The surface of CRISPR-associated endoribonuclease Cas2 from Thermoplasmata archaeon that the binder covered was strongly mixed in character. Acidic and basic side chains lay along one helix, next to greasy patches on a neighboring strand and loop, and the flexible end of the chain ran along the edge. The binder was an antibody Fv, with a heavy and a light variable domain. All structures and binding outcomes described here were computed with a structure prediction model, not measured.

Target sequence: MLNRFHIMLTLIIYDISEDKPRKKLSDYLLDRGLFRVQYSSFVGDLNYHDRKVMEAEMKKFLTSEQDSVIIVPICKNCFRQHKILSNVEKRLVHTDEVEFA
Starting Fv, heavy then light: VH: QVQLQESGPGLVKPSETLSLTCTVSGGYFSLSNQIFGWIRQPPGKGLEWIGSIKLSGKTKYNPSLKSRVTISVDTSKNQFSLKMNSMTAADTAVYYCARIWPGPDPYYSGGIYLLVKYWGQGTLVTVSS VL: QSALTQPPSVSGAPGQRVAISCTGSSANIGKGYAVHWYQQLPRTAPKLLIYGDDPDDSGVPDRFSGSQSGTSASLVITGLQPEDEADYFCQSRDSSTKVDVFGTGTKVTVL

In silico complex, binder last:
């Protein structure tokens, strides 16, 4: 059986020109439990199925020619190597690091 | 647009169990990361969160209530539920179900903020004999 | 136990400025966690009023603004209007309990 249910941290980065579709996309991502890490960047744990559903559904937010959404599944070992450079202490929130339940 | 509606009894006798159901419509009730919760408000008083549930089944409870609270989800019915045992007069409150967004954490705590975006209309539960 | 402290009430005439304080501790607001504000109009559910770092237009009138410093936060309403008469609650993450806490609530009265 393929690892279709394997959960991977997924980074979603978007560039949406019009305010209304851009707000709807960010609300859509929050509704799926993803955390905002930059103005147009979200992260969260998604299995393969949920990621594919979201790929299809997010197309409706692309209303201008230059609009785009980038979707990057990230392996755990690769994620451990991330760095954040900022003037305040900052880290990417990950569900394994945060006991929400 | 996400809509939430509480249902259940408005009157509960002391020592009995409160059971409330929240029906979710107009939203996305199929992803394991979605977060829902229960919040209560005694008449004329402030807000107290009771607990939350991800659709994966993971729960988080207010420590002061944890011993008598159970939150569950039924994805086939687009519902989640609250059970609270051993009700007393102090539990009289308006009970809200809620859709919770994970809030941004620009200052990094390792925690998830409970950003309560969508609220049900609330249902008054009175504990009286 | 670790509720954020708010004054029970504040009042002002139409057009005036009112401020609602939200006092926490080094375990919550003092850690730099964002403070969120809810407005509860009479006989309605609360509604999210101010959500910290949302870069998109929230639809909140410009006369509402939030700030935080040290262990405290403040919601300021300028140009007070009769429809602003409501209860206001702050919310912040608390690192000691690892859950979010609400403020005690403030009733704003428009005179």
């Amino acid at each position: 059986m393929l690892n279709r249910f394997h959960i991977m941290l997924t980074l979603i980065i978007y560039d949406i020109s019009e305010d209304k579709p851009r707000k709807k996309l960010s609300d859509y991502l929050l509704d799926r439990g993803l955390f905002r890490v930059q103005y147009s960047s979200f992260v969260g744990d998604l299995n393969y199925h949920d990621r594919k559903v979201m790929e299809a559904e997010m197309k409706k937010f692309l209303t201008s020619e230059q609009d785009s959404v980038i979707i990057v599944p990230i392996c755990k070992n690769c994620f451990r190597q991330h760095k954040i450079l900022s003037n305040v202490e900052k880290r990417l929130v990950h569900t394994d690091e945060v006991e929400f339940a | 647009q996400v809509q939430l509606q509480e249902s259940g009894p408005g009157l509960v006798k002391p020592s009995e169990t409160l059971s409330l159901t929240c029906t979710v419509s107009g939203g996305y009730f199929s992803l394991s990361n979605q977060i829902f919760g229960w919040i209560r408000q005694p008449p004329g008083k402030g807000l107290e969160w009771i607990g939350s549930i991800k659709l994966s089944g993971k729960t988080k409870y207010n420590p002061s209530l944890k011993s008598r609270v159970t939150i569950s989800v039924d994805t086939s019915k687009n519902q989640f539920s609250l059970k609270m045992n051993s009700m007393t007069a102090a539990d009289t409150a308006v009970y809200y179900c809620a859709r919770i967004w994970p809030g941004p954490d620009p200052y990094y705590s390792g925690g998830i903020y409970l950003l309560v975006k969508y609220w049900g209309q609330g249902t008054l539960v009175t504990v009286s004999s | 136990q670790s509720a954020l402290t708010q004054p029970p009430s504040v009042s002002g005439a139409p057009g005036q400025r009112v401020a609602i304080s939200c006092t926490g501790s080094s375990a919550n607001i003092g850690k730099g966690y964002a403070v969120h504000w809810y407005q509860q109009l009479p006989r309605t559910a609360p509604k999210l009023l101010i959500y910290g770092d949302d870069p998109d237009d929230s639809g909140v009138p410009d006369r509402f603004s939030g700030s935080q410093s040290g262990t405290s936060a403040s919601l300021v309403i300028t140009g007070l209007q009769p429809e602003d008469e409501a209860d206001y609650f702050c919310q912040s993450r608390d690192s000691s309990t690892k859950v979010d806490v609400f403020g005690t609530g403030t009733k704003v009265t428009v005179l």

Residues were numbered sequentially along each chain, not by an antibody scheme. In the starting model, the third heavy loop sat at the center. Heavy Trp101 lay over target Asp27, Leu30 and Asp31 and hydrogen-bonded to Asp31, while heavy Pro102 covered Leu30, Gly33, Leu34 and Phe35. In the first heavy loop, the side chains of Asn33 and Gln34 bonded to the target backbone at Asp45 and Asp31. On the light side, Asp54 and Asp56 formed salt bridges with basic target residues, Lys23 and Arg36 for the former and Arg22 for the latter. This starting design was the first baseline, and each mutant was compared with the baseline of its moment.

The first mutant carried the edit L31F in the first heavy loop, and it was predicted to boost binding. Leu31 had rested on target Arg32 and Asp50; Phe31 kept both and also reached Val53 and Met54. The larger aromatic ring probably covered more nonpolar surface. Nearby, heavy Ser32 gained a hydrogen bond to Asp50, and heavy Tyr108 moved from Glu89 to Val37. L31F was carried into the baseline.

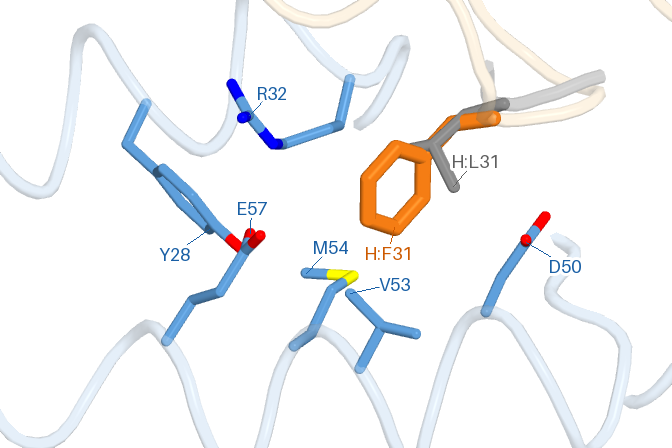
Heavy L31F beside target Arg32, Asp50, Val53 and Met54, with the old side chain gray, the new one orange and the target's residues blue. Each close-up shows one of several predicted models, with close polar atoms joined by dashes; the description keeps to bonds found in a majority of the models.

In the third light loop, the edit D100E was predicted to leave binding about the same. Asp100 had made only marginal contact with target Ala101, and Glu100, longer but equally acidic, settled against it. Light Tyr51 gained contact with Leu30, while heavy Tyr108 gave up its contacts with Val37 and Lys90. The unchanged charge may be why so little happened. The baseline stayed as it was.

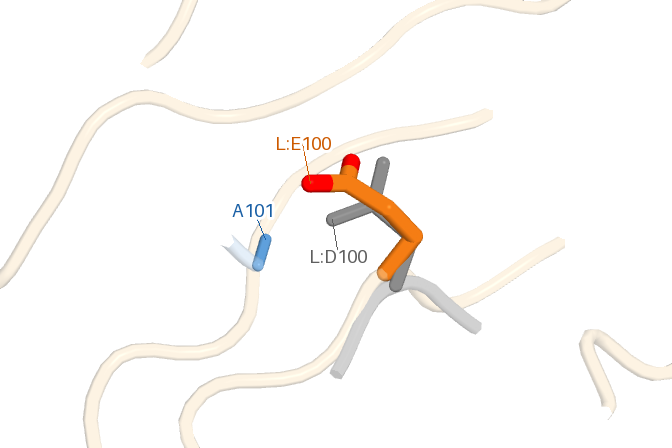
Light D100E beside target Ala101.

The edit K54P, in the second heavy loop, was predicted to diminish binding by a large margin. Lys54 had sat at the edge of contact with target Thr95 and Asp96, whereas Pro54 lay against Phe100. Heavy Lys58 lost its contacts with Asp96, and heavy Arg99 lost its salt bridge with Asp31. Removing a positive charge near Asp96 was a likely part of the cost, though this mutant could not separate that from the effect of proline itself. The edit was dropped.

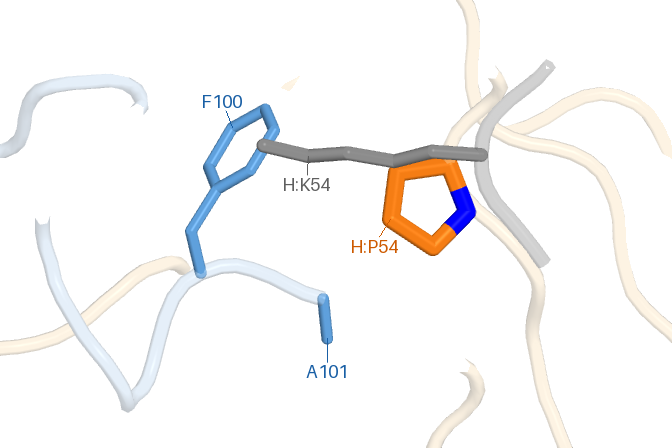
Heavy K54P near target Phe100 and Ala101, with the old binder laid onto the new pose.

Position 31 of the heavy chain was then edited again, as F31W, and binding was predicted to diminish greatly. Phe31 had touched target Arg32, Asp50, Val53 and Met54. Trp31 kept all of these but Val53 and added Leu46, so its own contacts looked nearly as good. The losses lay around it: heavy Ser32 no longer bonded to Asp50, and heavy Lys58 and Pro102 came away from Asp96 and Leu30. The bulkier side chain may have fitted this spot poorly. Phe31 remained in the baseline.

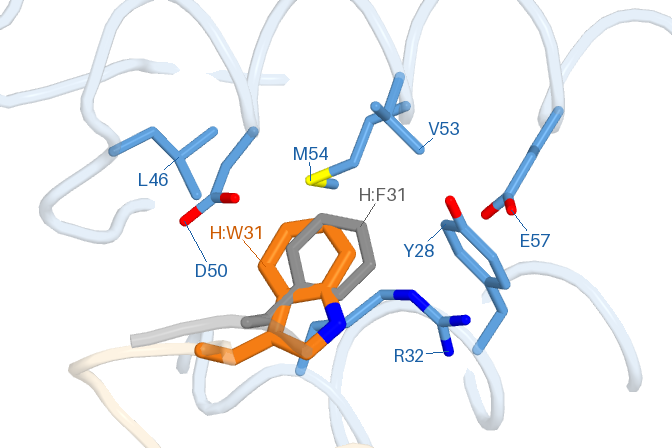
Heavy F31W beside target Arg32, Leu46, Asp50, Val53 and Met54.

With R99Y, at the start of the third heavy loop, predicted binding was essentially unchanged. The side chain of Arg99 had paired with target Asp31 through a salt bridge and had also bonded to that residue's backbone. Tyr99 carried no charge but still hydrogen-bonded to the Asp31 side chain, which may have made up for the loss. The backbone of heavy Pro106 also gained a hydrogen bond to Lys90. Arg99 was kept.

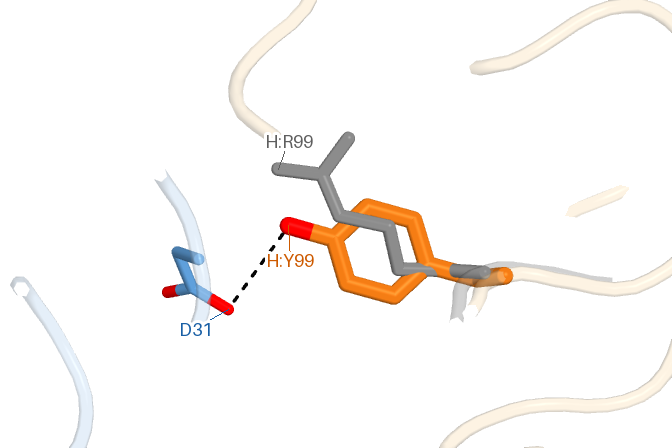
Heavy R99Y facing target Asp31.

A second edit at light position 100, D100T, likewise was predicted to make no real difference to binding. Where Asp100 had brushed target Ala101, Thr100 formed a hydrogen bond between the two backbones. Heavy Lys60 also gained contact with Ala101, but heavy Ser32 lost its bonds to Asp50 and heavy Lys58 its bond to the backbone of Asp96. Gains and losses may have offset each other. The baseline was not changed.

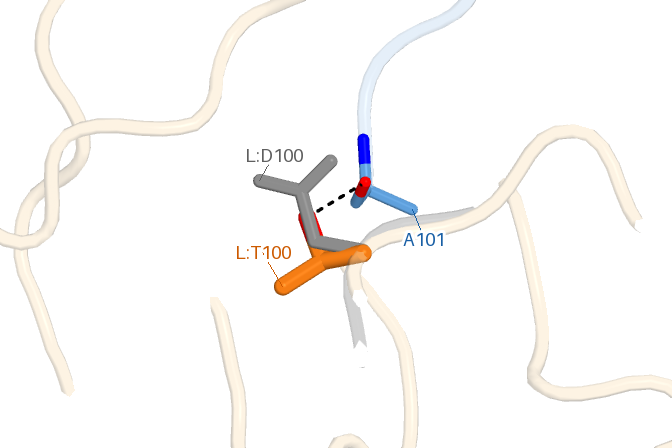
Light D100T beside target Ala101.

The edit W101K, in the third heavy loop, was predicted to diminish binding severely. Trp101 had covered target Asp27, Leu30 and Asp31 and hydrogen-bonded to Asp31. With Lys101 the model gave no pose that could be trusted, so no new contacts can be described. A lysine near two aspartates might seem suitable, but it lacks the broad aromatic surface that had covered Leu30. Trp101 stayed.

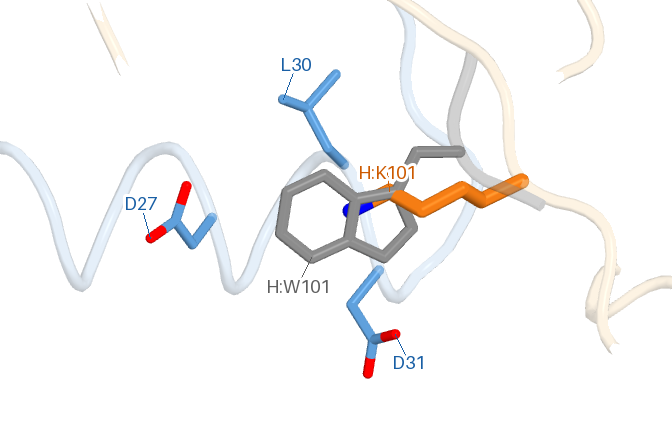
Heavy W101K at target Asp27, Leu30 and Asp31.

In the second light loop, P55Y was predicted to bring no clear change in binding. Pro55 had touched target Arg36 and Tyr39; Tyr55 turned to Leu30 instead. The backbone of heavy Pro106 picked up a hydrogen bond to Lys90, while light Asp54 lost its salt bridge with Lys23 and heavy Ile112 its contact with Val98. One nonpolar contact may simply have replaced another. Pro55 was retained.

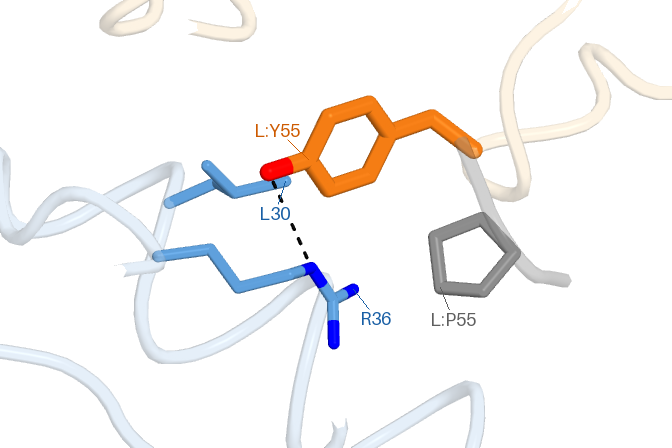
Light P55Y near target Leu30 and Arg36, with the old binder laid onto the new pose.

Next to the central tryptophan, the edit P102Y was predicted to have little net effect on binding. Pro102 had lain against target Leu30, Gly33, Leu34 and Phe35. Tyr102 held on to Gly33 and Phe35, and its side chain bonded to the backbone of Gly33. Around it, heavy Phe31 exchanged Val53 for Leu46, and heavy Ser32 lost its hydrogen bonds to Asp50. The new polar contact may have paid for the lost nonpolar ones. Pro102 remained.

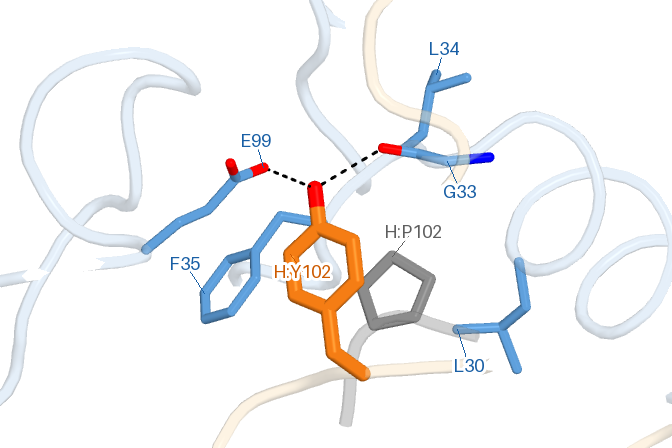
Heavy P102Y beside target Leu30, Gly33, Leu34 and Phe35.

Y118H, at the far end of the third heavy loop, was predicted to diminish binding. Tyr118 had only grazed target Asp31, and His118 made no lasting contact with the target. Heavy Lys58 also came away from Asp96. These small changes do not fully explain the result; the cause may lie within the binder, which the contacts do not show. The baseline kept Tyr118.

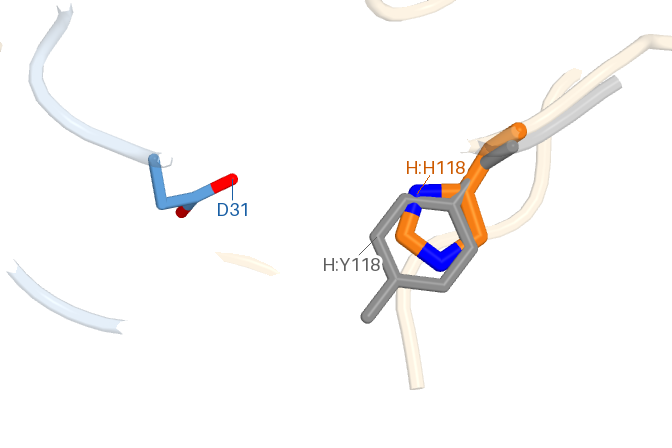
Heavy Y118H near target Asp31.

For V99I, in the third light loop, predicted binding held about level. Val99 had rested on target Ala101, a contact that Ile99 did not keep. Heavy Tyr107 gained contact with Lys90, while heavy Ser32 lost its side-chain bond to Asp50 and heavy Tyr108 its bond to the backbone of Val37. The contact with Ala101 was probably worth little. Val99 was left in place.

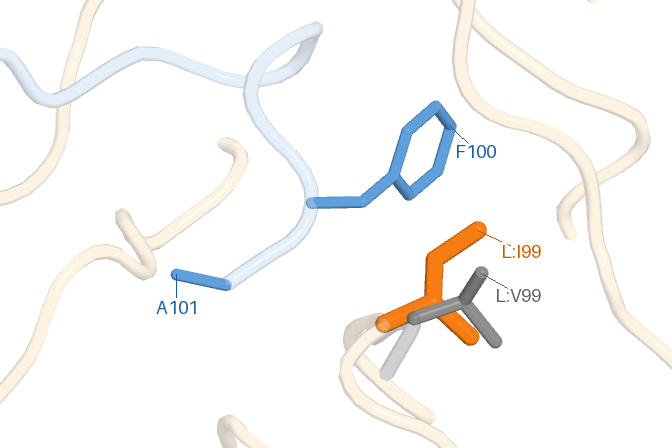
Light V99I near target Phe100 and Ala101.

The edit Y107R, in the third heavy loop, was predicted to diminish binding. Tyr107 had lain against target Val88, but Arg107 sat against Lys90 and the whole pose shifted. Bonds from heavy Ser32 to Asp50, from heavy Lys58 to the backbone of Asp96 and from heavy Tyr108 to the backbone of Val37 were all lost. Placing one positive charge beside another was a likely penalty. The edit was not kept.

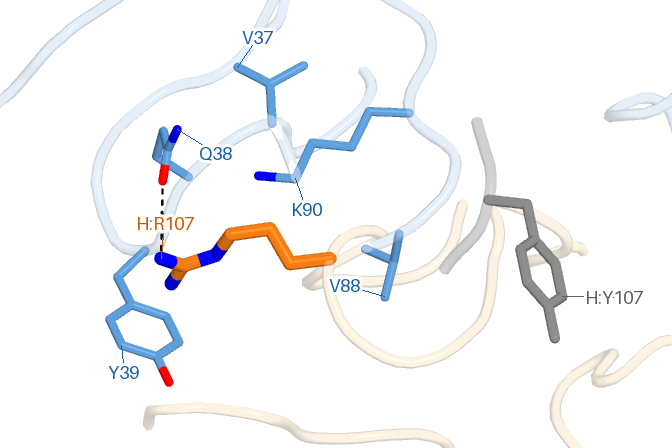
Heavy Y107R near target Val88 and Lys90, with the old binder laid onto the new pose.

R93T, in the third light loop, was predicted to leave binding much as it had been. The side chain of Arg93 had bonded to the backbone of target Glu99; Thr93, shorter and uncharged, had no steady contact with the target. That bond, near the end of the target chain, seems to have contributed little. Arg93 stayed in the baseline.

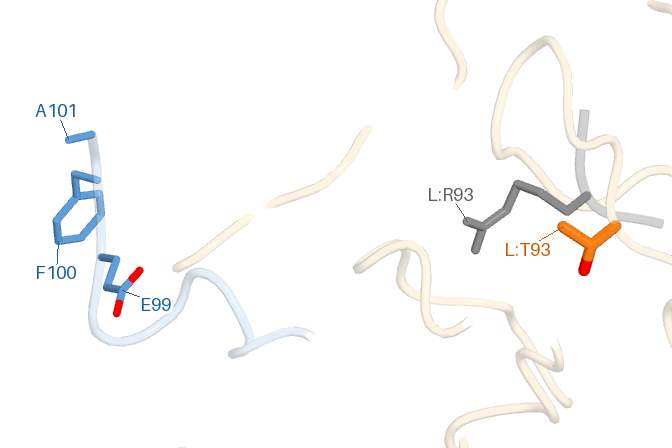
Light R93T near target Glu99, Phe100 and Ala101.

Heavy position 101 was edited again, this time as W101R, and a severe loss of binding was predicted. As before, Trp101 had covered Asp27, Leu30 and Asp31, and with Arg101 no reliable pose emerged. Arginine is bulkier than lysine and can form more hydrogen bonds, yet it fared no better in kind. This again suggests that positive charge could not stand in for the aromatic surface. Trp101 was kept.

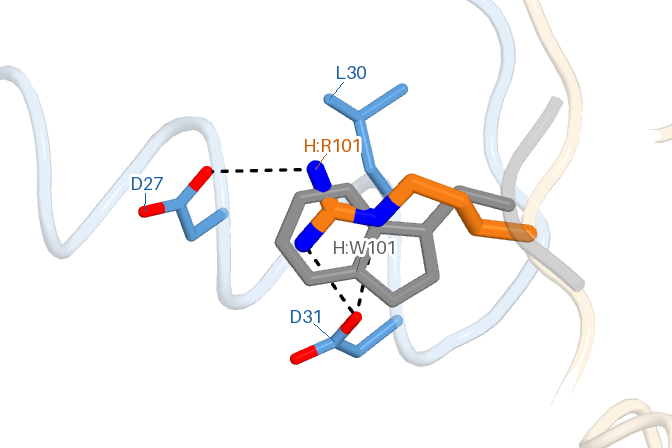
Heavy W101R at target Asp27, Leu30 and Asp31.

Further along the same loop, P106S was predicted to have no appreciable effect on binding. Pro106 had barely met target Lys90, while Ser106 lay against Phe35. In exchange, heavy Tyr108 lost its contacts with Val37 and Arg91. The new contact may have balanced the lost ones. Pro106 was retained.

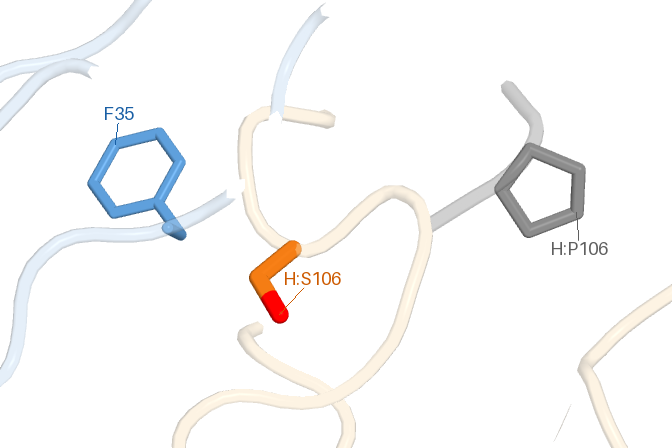
Heavy P106S near target Phe35, with the old binder laid onto the new pose.

At the start of the first heavy loop, the edit Y28S was predicted to boost binding. Tyr28 had lain against target Arg32; Ser28 met the same arginine through a hydrogen bond. Light Tyr51 also gained contact with Leu30. A small polar side chain may suit the charged Arg32 better than a bulky ring here. Y28S joined L31F in the baseline.

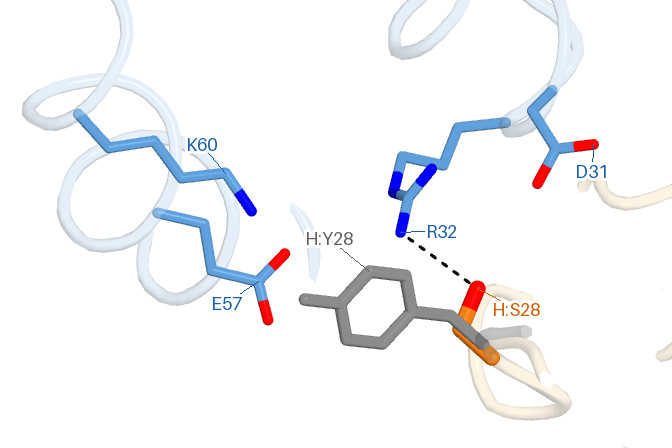
Heavy Y28S beside target Asp31, Arg32 and Glu57.

This last baseline was the best design overall, with predicted binding far stronger than that of the start. It differed from the start only by heavy L31F and Y28S.

Final Fv, heavy then light: VH: QVQLQESGPGLVKPSETLSLTCTVSGGSFSFSNQIFGWIRQPPGKGLEWIGSIKLSGKTKYNPSLKSRVTISVDTSKNQFSLKMNSMTAADTAVYYCARIWPGPDPYYSGGIYLLVKYWGQGTLVTVSS VL: QSALTQPPSVSGAPGQRVAISCTGSSANIGKGYAVHWYQQLPRTAPKLLIYGDDPDDSGVPDRFSGSQSGTSASLVITGLQPEDEADYFCQSRDSSTKVDVFGTGTKVTVL

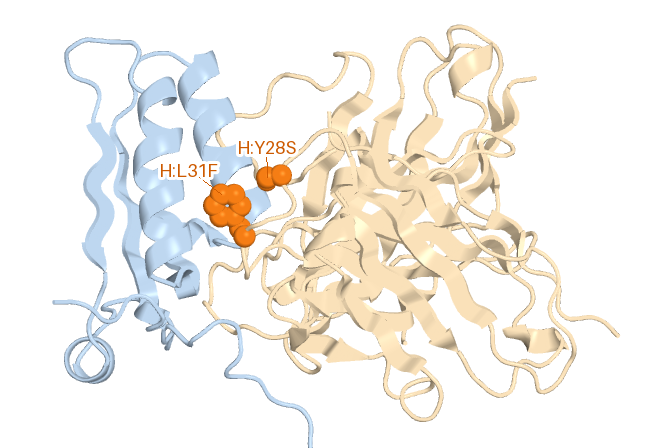
The whole final complex, with the target pale blue, the binder pale orange and the side chains of heavy Ser28 and Phe31 as orange spheres.

Taken together, the predictions favored a binder that holds this target mainly through its heavy chain. Position 101 needed tryptophan over Asp27, Leu30 and Asp31; both basic replacements failed badly. Position 31 favored phenylalanine, which reached Val53 and Met54, over the smaller leucine and the larger tryptophan. At position 28, serine bonded to Arg32 was preferred to tyrosine. Lysine at position 54 suited the acidic Asp96, and proline there is best avoided, although only that one replacement was tried. Near Lys90, position 107 favored tyrosine over arginine, so added positive charge looks unwise there. Tyrosine was also preferred to histidine at position 118, for reasons the contacts leave open.

Other positions were more forgiving. Heavy position 99 accepted arginine or tyrosine, both able to bond to Asp31, and heavy positions 102 and 106 tolerated the single changes tried. So did light positions 55, 93 and 99, while light position 100 tolerated both of its edits. Light Asp54 and Asp56, paired with Lys23 and Arg22 in the final model, were never edited; keeping acidic side chains there is sensible on charge grounds but untested.